Interviewer: A lone tryptophan sits on a strand in the site we are discussing, on the large ribosomal RNA subunit accumulation protein YceD from Methylococcales.

The target sequence is: MVYRYHSRIMVEHLPERIDPLALAEKRRQFKGSLPLSQLVRLQEVLLNPDGLVRFELKFGKVGKLSMVTGYVEAELELQCQCCLGPIAWLVSNQVKLAVVSSIDEADLLPESCDPLLLEEETISLADILQEELLLAIPSIPQHGQCDASAAPREELAQTPDTPKRPNPFAVLAEMKK

The starting minibinder, 78 residues long, is: GRPFIISKQRAYKRDYTYYVKFLDNGFRVYEFTDKPGYKRYTYPLKNSEFYYDKETRKYYLAFYDNFGNLIELELELQ

How do they meet?

Designer: The binder's strands and loops lie against hydrophobic patches, acidic side chains and exposed backbone on the target. All the structures and binding effects here come from computation, not measurement. Each variant is built on the best design so far, the parent sequence.

Interviewer: Would you expect Y30R/E31D to loosen the binder's hold?

Designer: Yes, the predicted hold loosens greatly. The binder's Tyr30 rests against the target's Ile103, Ala106 and Pro115 and hydrogen-bonds to Asp107, while its strand neighbour Glu31 touches target Leu135. The variant has no reliable pose, and the two swaps' effects cannot be separated.

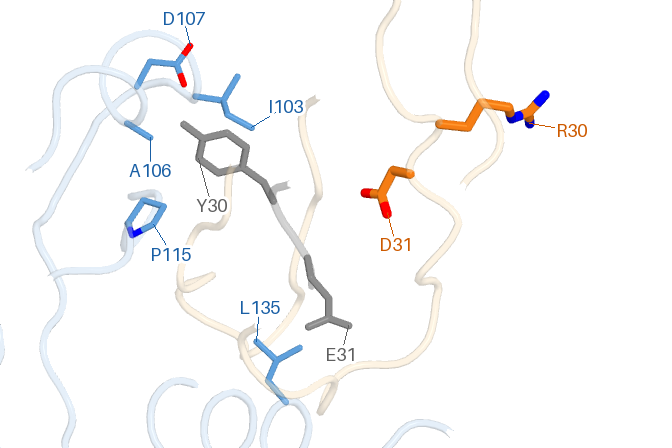
Y30R/E31D is laid onto the parent's pose, with old side chains gray, new ones orange, and target Ile103, Ala106, Asp107, Pro115 and Leu135 blue. Dashes in these pictures mark polar contacts in a single prediction; the text counts only contacts that most of the models share.

Interviewer: Tell me whether F4Y/R14H leaves binding better or worse.

Designer: Far worse, by prediction, with no dependable placement. In the parent sequence, Phe4 lies against target Ile103 and Asp107, and Arg14 against target Val45 and Leu134. The added hydroxyl or histidine's shorter reach could be responsible.

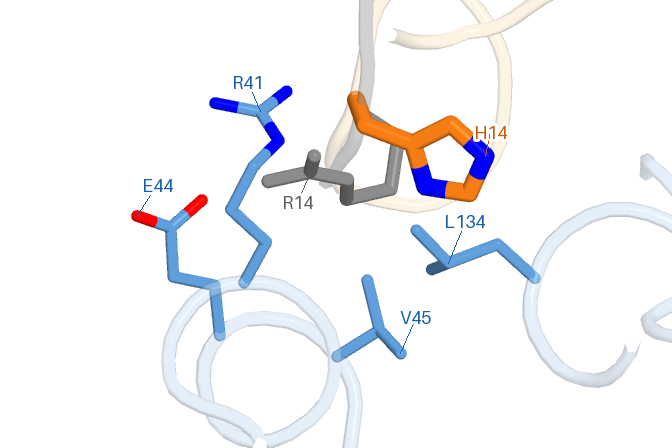
R14H is shown with target Arg41, Glu44, Val45 and Leu134.

Interviewer: Is the interaction likely to be reinforced by T33D?

Designer: No, it is predicted to be badly undermined. The binder's loop residue Thr33 hydrogen-bonds to target Glu131 through both backbone and side chain. Aspartate would bring a negative charge up to that carboxylate, so repulsion is plausible, though no clear pose emerges.

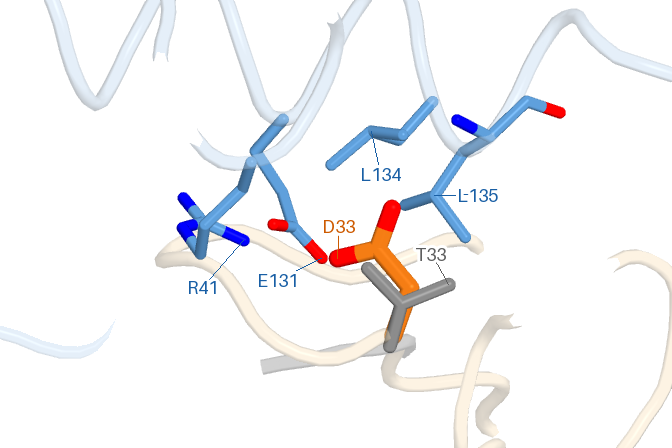
T33D is laid onto the parent's pose beside target Arg41, Glu131, Leu134 and Leu135.

Interviewer: Where does Y12F/L70A stand relative to the parent sequence?

Designer: Behind it in predicted binding. The binder's Tyr12 hydrogen-bonds to the backbone of target Val45 and Gln79. Phenylalanine still nestles there but lacks the hydroxyl for those bonds. That may be the cost, although binder position 70 also changes, trading target Leu156 for Pro168.

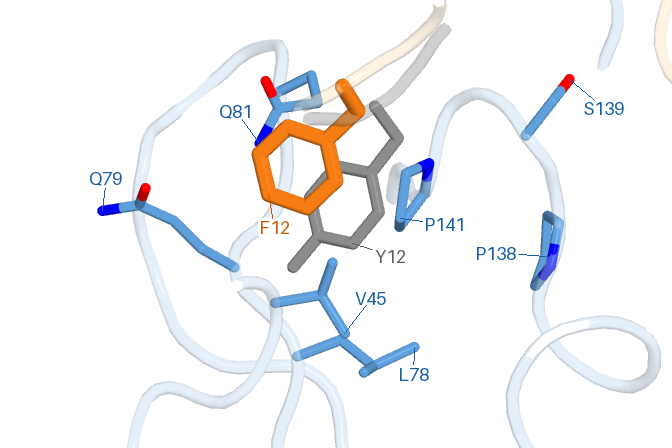
Y12F is shown with target Val45, Leu78, Gln79, Gln81 and Pro141.

Interviewer: Determine whether binding rises after E72L.

Designer: No, computed binding falls steeply, and the pose becomes uncertain. The binder's Glu72 sits on a strand with no steady target partner, so the contacts do not explain this.

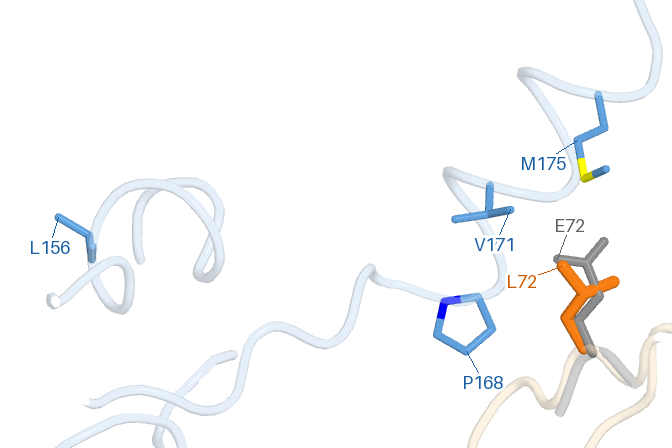
E72L is shown with target Leu156, Pro168, Val171 and Met175.

Interviewer: Would you expect A11N to loosen the hold?

Designer: Yes, it loosens in the model. Alanine and asparagine both touch target Ser139 from this strand position, but the binder's Lys13 loses contact with target Val45. The larger side chain may nudge the adjoining loop.

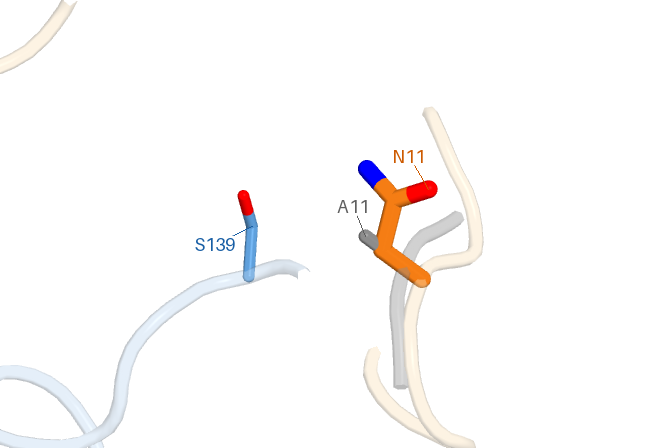
A11N is shown with target Ser139.

Interviewer: Does R14G/Y64R leave binding better or worse?

Designer: Much worse, the prediction says, with no trustworthy pose. Glycine removes the binder side chain lying against target Val45 and Leu134, and generally destabilizes strands. The binder's Tyr64 only grazes target Glu155 and Arg165, but its swap may matter too.

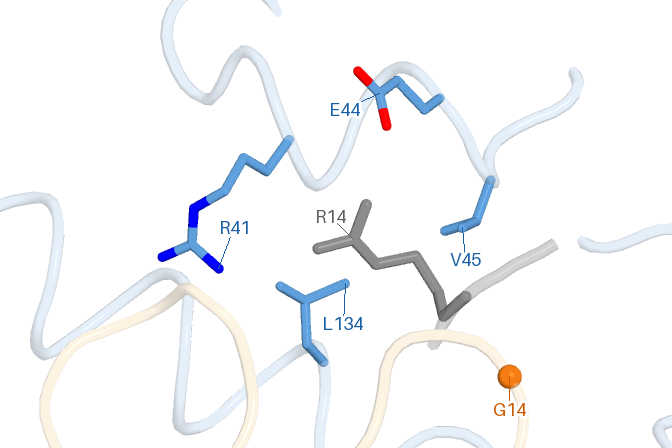
R14G is laid onto the parent's pose beside target Arg41, Glu44, Val45 and Leu134.

Interviewer: Is Y16G/F67Y likely to reinforce the interaction?

Designer: No, the modelled interaction is severely undermined. The binder's Tyr16 only brushes the target, but glycine could weaken its strand. Its Phe67 sits against that target tryptophan, Trp89, plus Ile137 and Pro138, a greasy patch where a hydroxyl may fit poorly. Neither swap is isolated, and the pose is unresolved.

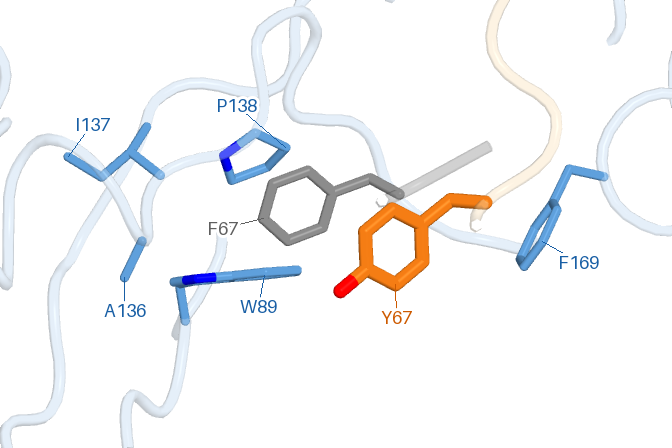
F67Y is laid onto the parent's pose beside target Trp89, Ile137 and Pro138.

Interviewer: Where does P36H stand against the parent sequence?

Designer: Far ahead in predicted binding. The binder's loop residue Pro36 pairs backbone to backbone with target Leu117 and touches Leu116 and Ile123. Histidine gives up Leu116, keeps the rest, and adds a side-chain hydrogen bond to the Leu117 backbone, which proline cannot offer. That may fasten the loop to the target's strand. P36H is carried forward.

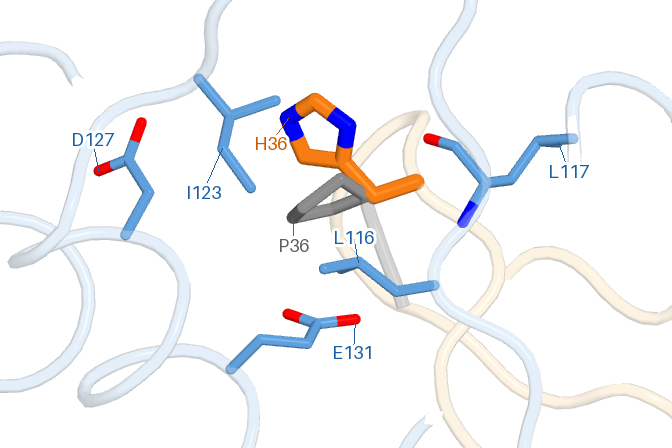
P36H is shown with target Leu116, Leu117, Ile123, Asp127 and Glu131.

Interviewer: Does binding rise after F4K/F22V?

Designer: No, it is predicted to fall sharply, leaving no credible pose. Two binder rings disappear together: Phe4 from target Ile103 and Asp107, and Phe22 from target Pro168 and Leu172. Either loss could matter.

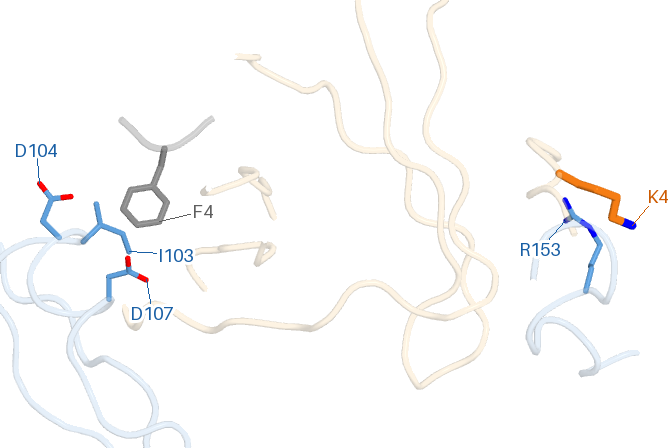
F4K is laid onto the parent's pose beside target Ile103, Asp104, Asp107 and Arg153.

Interviewer: Would you expect F32R/Y38V to loosen the hold?

Designer: No, the predicted hold tightens. The binder's Phe32 hardly reaches the target, whereas Arg32 leans on target Leu117. Binder Tyr38 by now lies among target Leu97, Leu116, Ile128, Glu131 and Leu135, while Val38 meets target Ile103 and Pro115. The pose shifts, bringing backbone hydrogen bonds from binder His36 and Gly37 to target Glu131 and shedding some contacts with the target's tail. The loop may seat better, but credit belongs to the pair, and both swaps join the parent sequence.

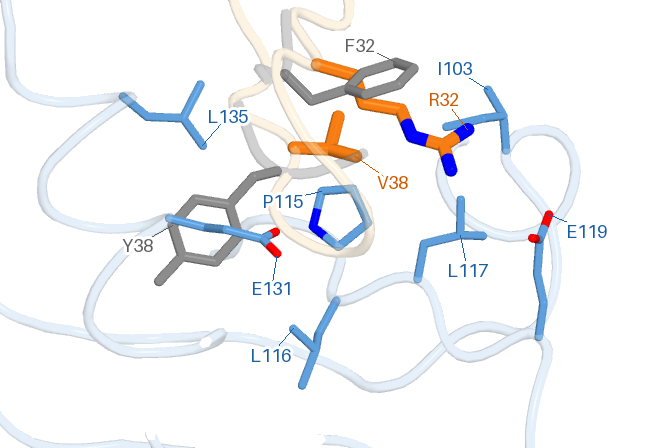
F32R/Y38V is shown with target Ile103, Pro115, Leu116, Leu117, Glu131 and Leu135.

Interviewer: Tell me whether G37I leaves binding better or worse.

Designer: Neither; predicted binding looks about equal. Isoleucine keeps glycine's backbone bond to target Glu131 and adds packing against Leu97, Ile128 and Leu135, among others. However, binder His36 loses its side-chain bond to target Leu117, so gains and losses may cancel. The parent sequence keeps Gly37.

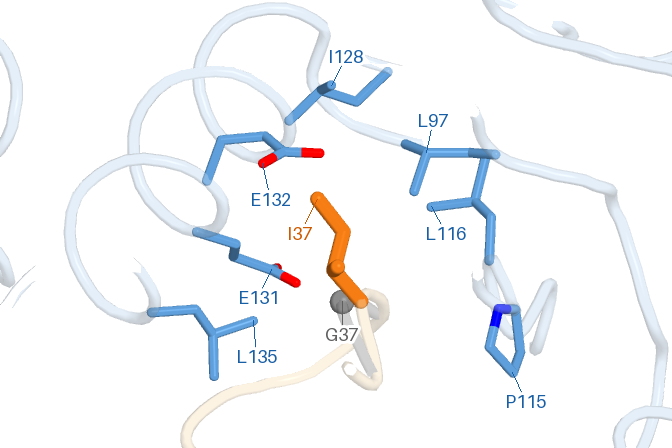
G37I is shown with target Leu97, Ile128, Glu131, Glu132 and Leu135.

Interviewer: Is the interaction likely to be reinforced by F4K/L70I?

Designer: No, it is expected to be heavily undermined. Binder Lys4 forms a salt bridge with target Asp104 but abandons the ring's packing against Ile103 and Asp107, perhaps a poor trade. Binder position 70 has no steady target contact before or after, though that swap could affect its strand.

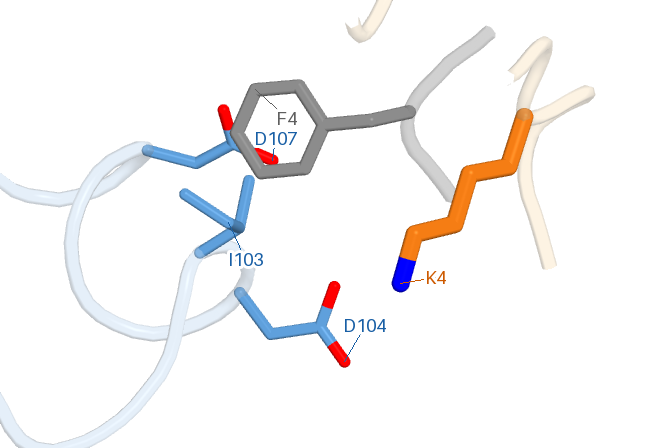
F4K is shown with target Ile103, Asp104 and Asp107.

Interviewer: Where does F4H stand relative to the parent sequence?

Designer: Level with it, as modelled. Histidine keeps a ring against target Ile103 and hydrogen-bonds to Asp104 and Asp107. Those bonds may only repay the cost of taking polar groups out of water. The binder's Phe4 stays.

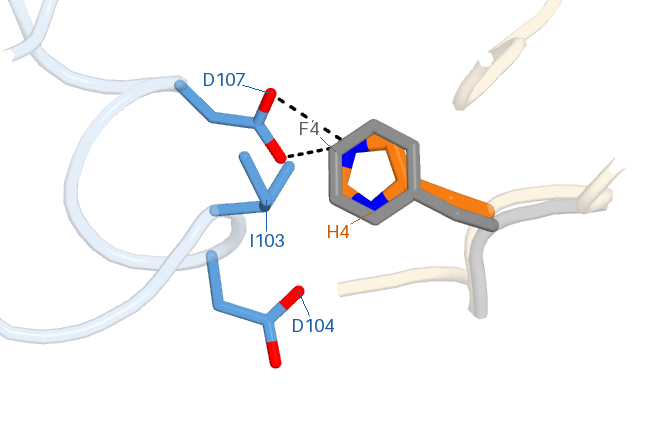
F4H is shown with target Ile103, Asp104 and Asp107.

Interviewer: Determine whether binding rises after Y30L.

Designer: No, computed binding drops a long way, with no settled pose. The binder's Tyr30 covers target Ile103 and Ala106 while hydrogen-bonding to Asp107. Leucine has neither ring nor hydroxyl, so hydrophobicity alone seems insufficient. That also fits the earlier variant with arginine here.

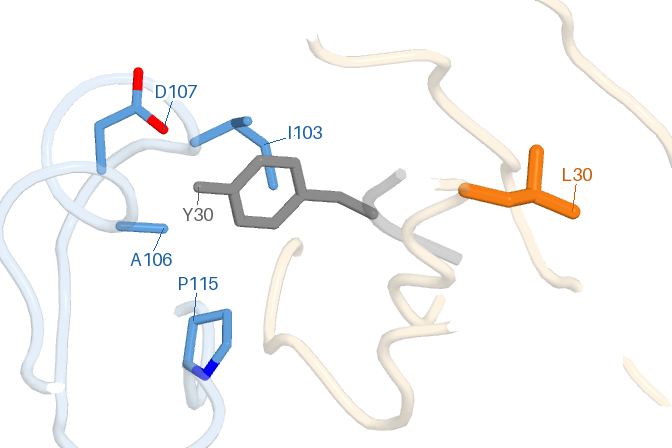
Y30L is laid onto the parent's pose beside target Ile103, Ala106, Asp107 and Pro115.

Interviewer: Would you expect H36N to loosen the hold?

Designer: Yes, the modelled hold loosens. Asparagine preserves the bonds to target Leu117 and the contact with Ile123, but loses histidine's packing and backbone bond to Glu131. Binder Thr33 and Lys35 pick up that glutamate, apparently without compensating. The ring seems to offer more than a hydrogen bond.

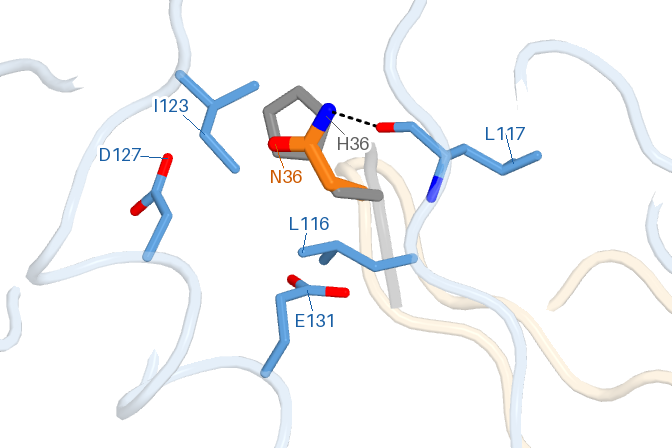
H36N is shown with target Leu116, Leu117, Ile123, Asp127 and Glu131.

Interviewer: Does Y19Q leave binding better or worse?

Designer: Far worse in the prediction, and the variant cannot be placed reliably. The binder's Tyr19 reaches from a strand to target Ile103. Flexible, polar glutamine probably covers that hydrophobic side chain poorly, and might also support the fold less well.

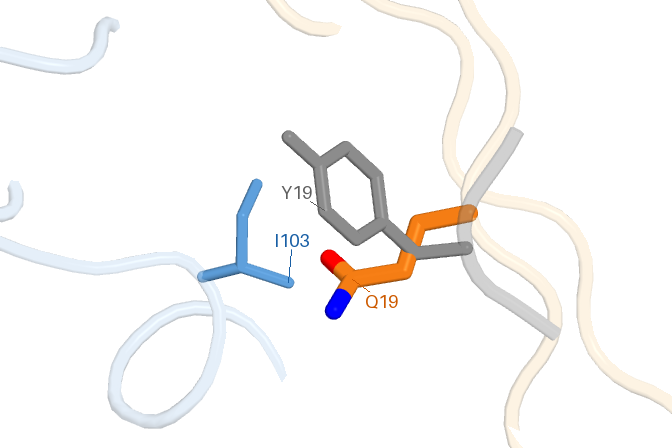
Y19Q is laid onto the parent's pose beside target Ile103.

Interviewer: Is K21I likely to reinforce the interaction?

Designer: No, the computed interaction is strongly undermined. The binder's strand residue Lys21 both touches target Asp107 and forms a salt bridge with it. Isoleucine keeps the touch without the charge, which suggests that the charge pairing is what counts.

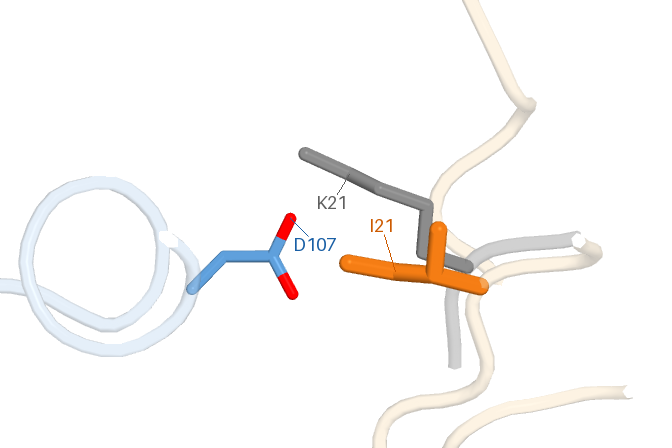
K21I is shown with target Asp107.

Interviewer: Which design comes out best overall?

Designer: The one carrying F32R/P36H/Y38V. It is predicted to bind far better than the start, with a confidently modelled interface.

Its sequence is: GRPFIISKQRAYKRDYTYYVKFLDNGFRVYERTDKHGVKRYTYPLKNSEFYYDKETRKYYLAFYDNFGNLIELELELQ

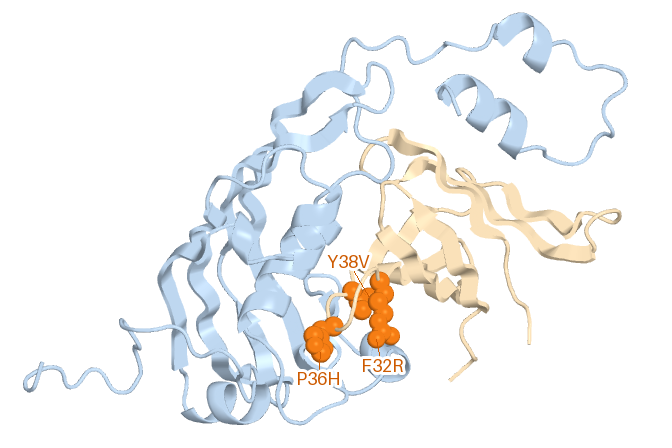
The whole final complex is shown with the target pale blue, the binder pale orange, and the F32R/P36H/Y38V side chains as orange spheres.

Interviewer: What does this target want from a binder?

Designer: Around the target's Ile103 and Asp107, the predictions favor rings and a positive charge: tyrosines at binder positions 19 and 30, phenylalanine or histidine at 4, and lysine at 21. Between target Leu117 and Glu131, they favor histidine at binder position 36 over proline or asparagine, with Arg32 and Val38 as a pair and either glycine or isoleucine at 37. The binder's Tyr12, Arg14 and Phe67 look worth keeping for their packing, and the first two for bonds to the target's backbone, though that evidence comes from paired swaps.

The predictions disfavor aspartate at binder position 33 beside target Glu131, asparagine at 11, and giving up the rings or the charge that face the Ile103 helix. They also disfavor leucine at binder position 72, so a residue without a target contact is not necessarily free to change.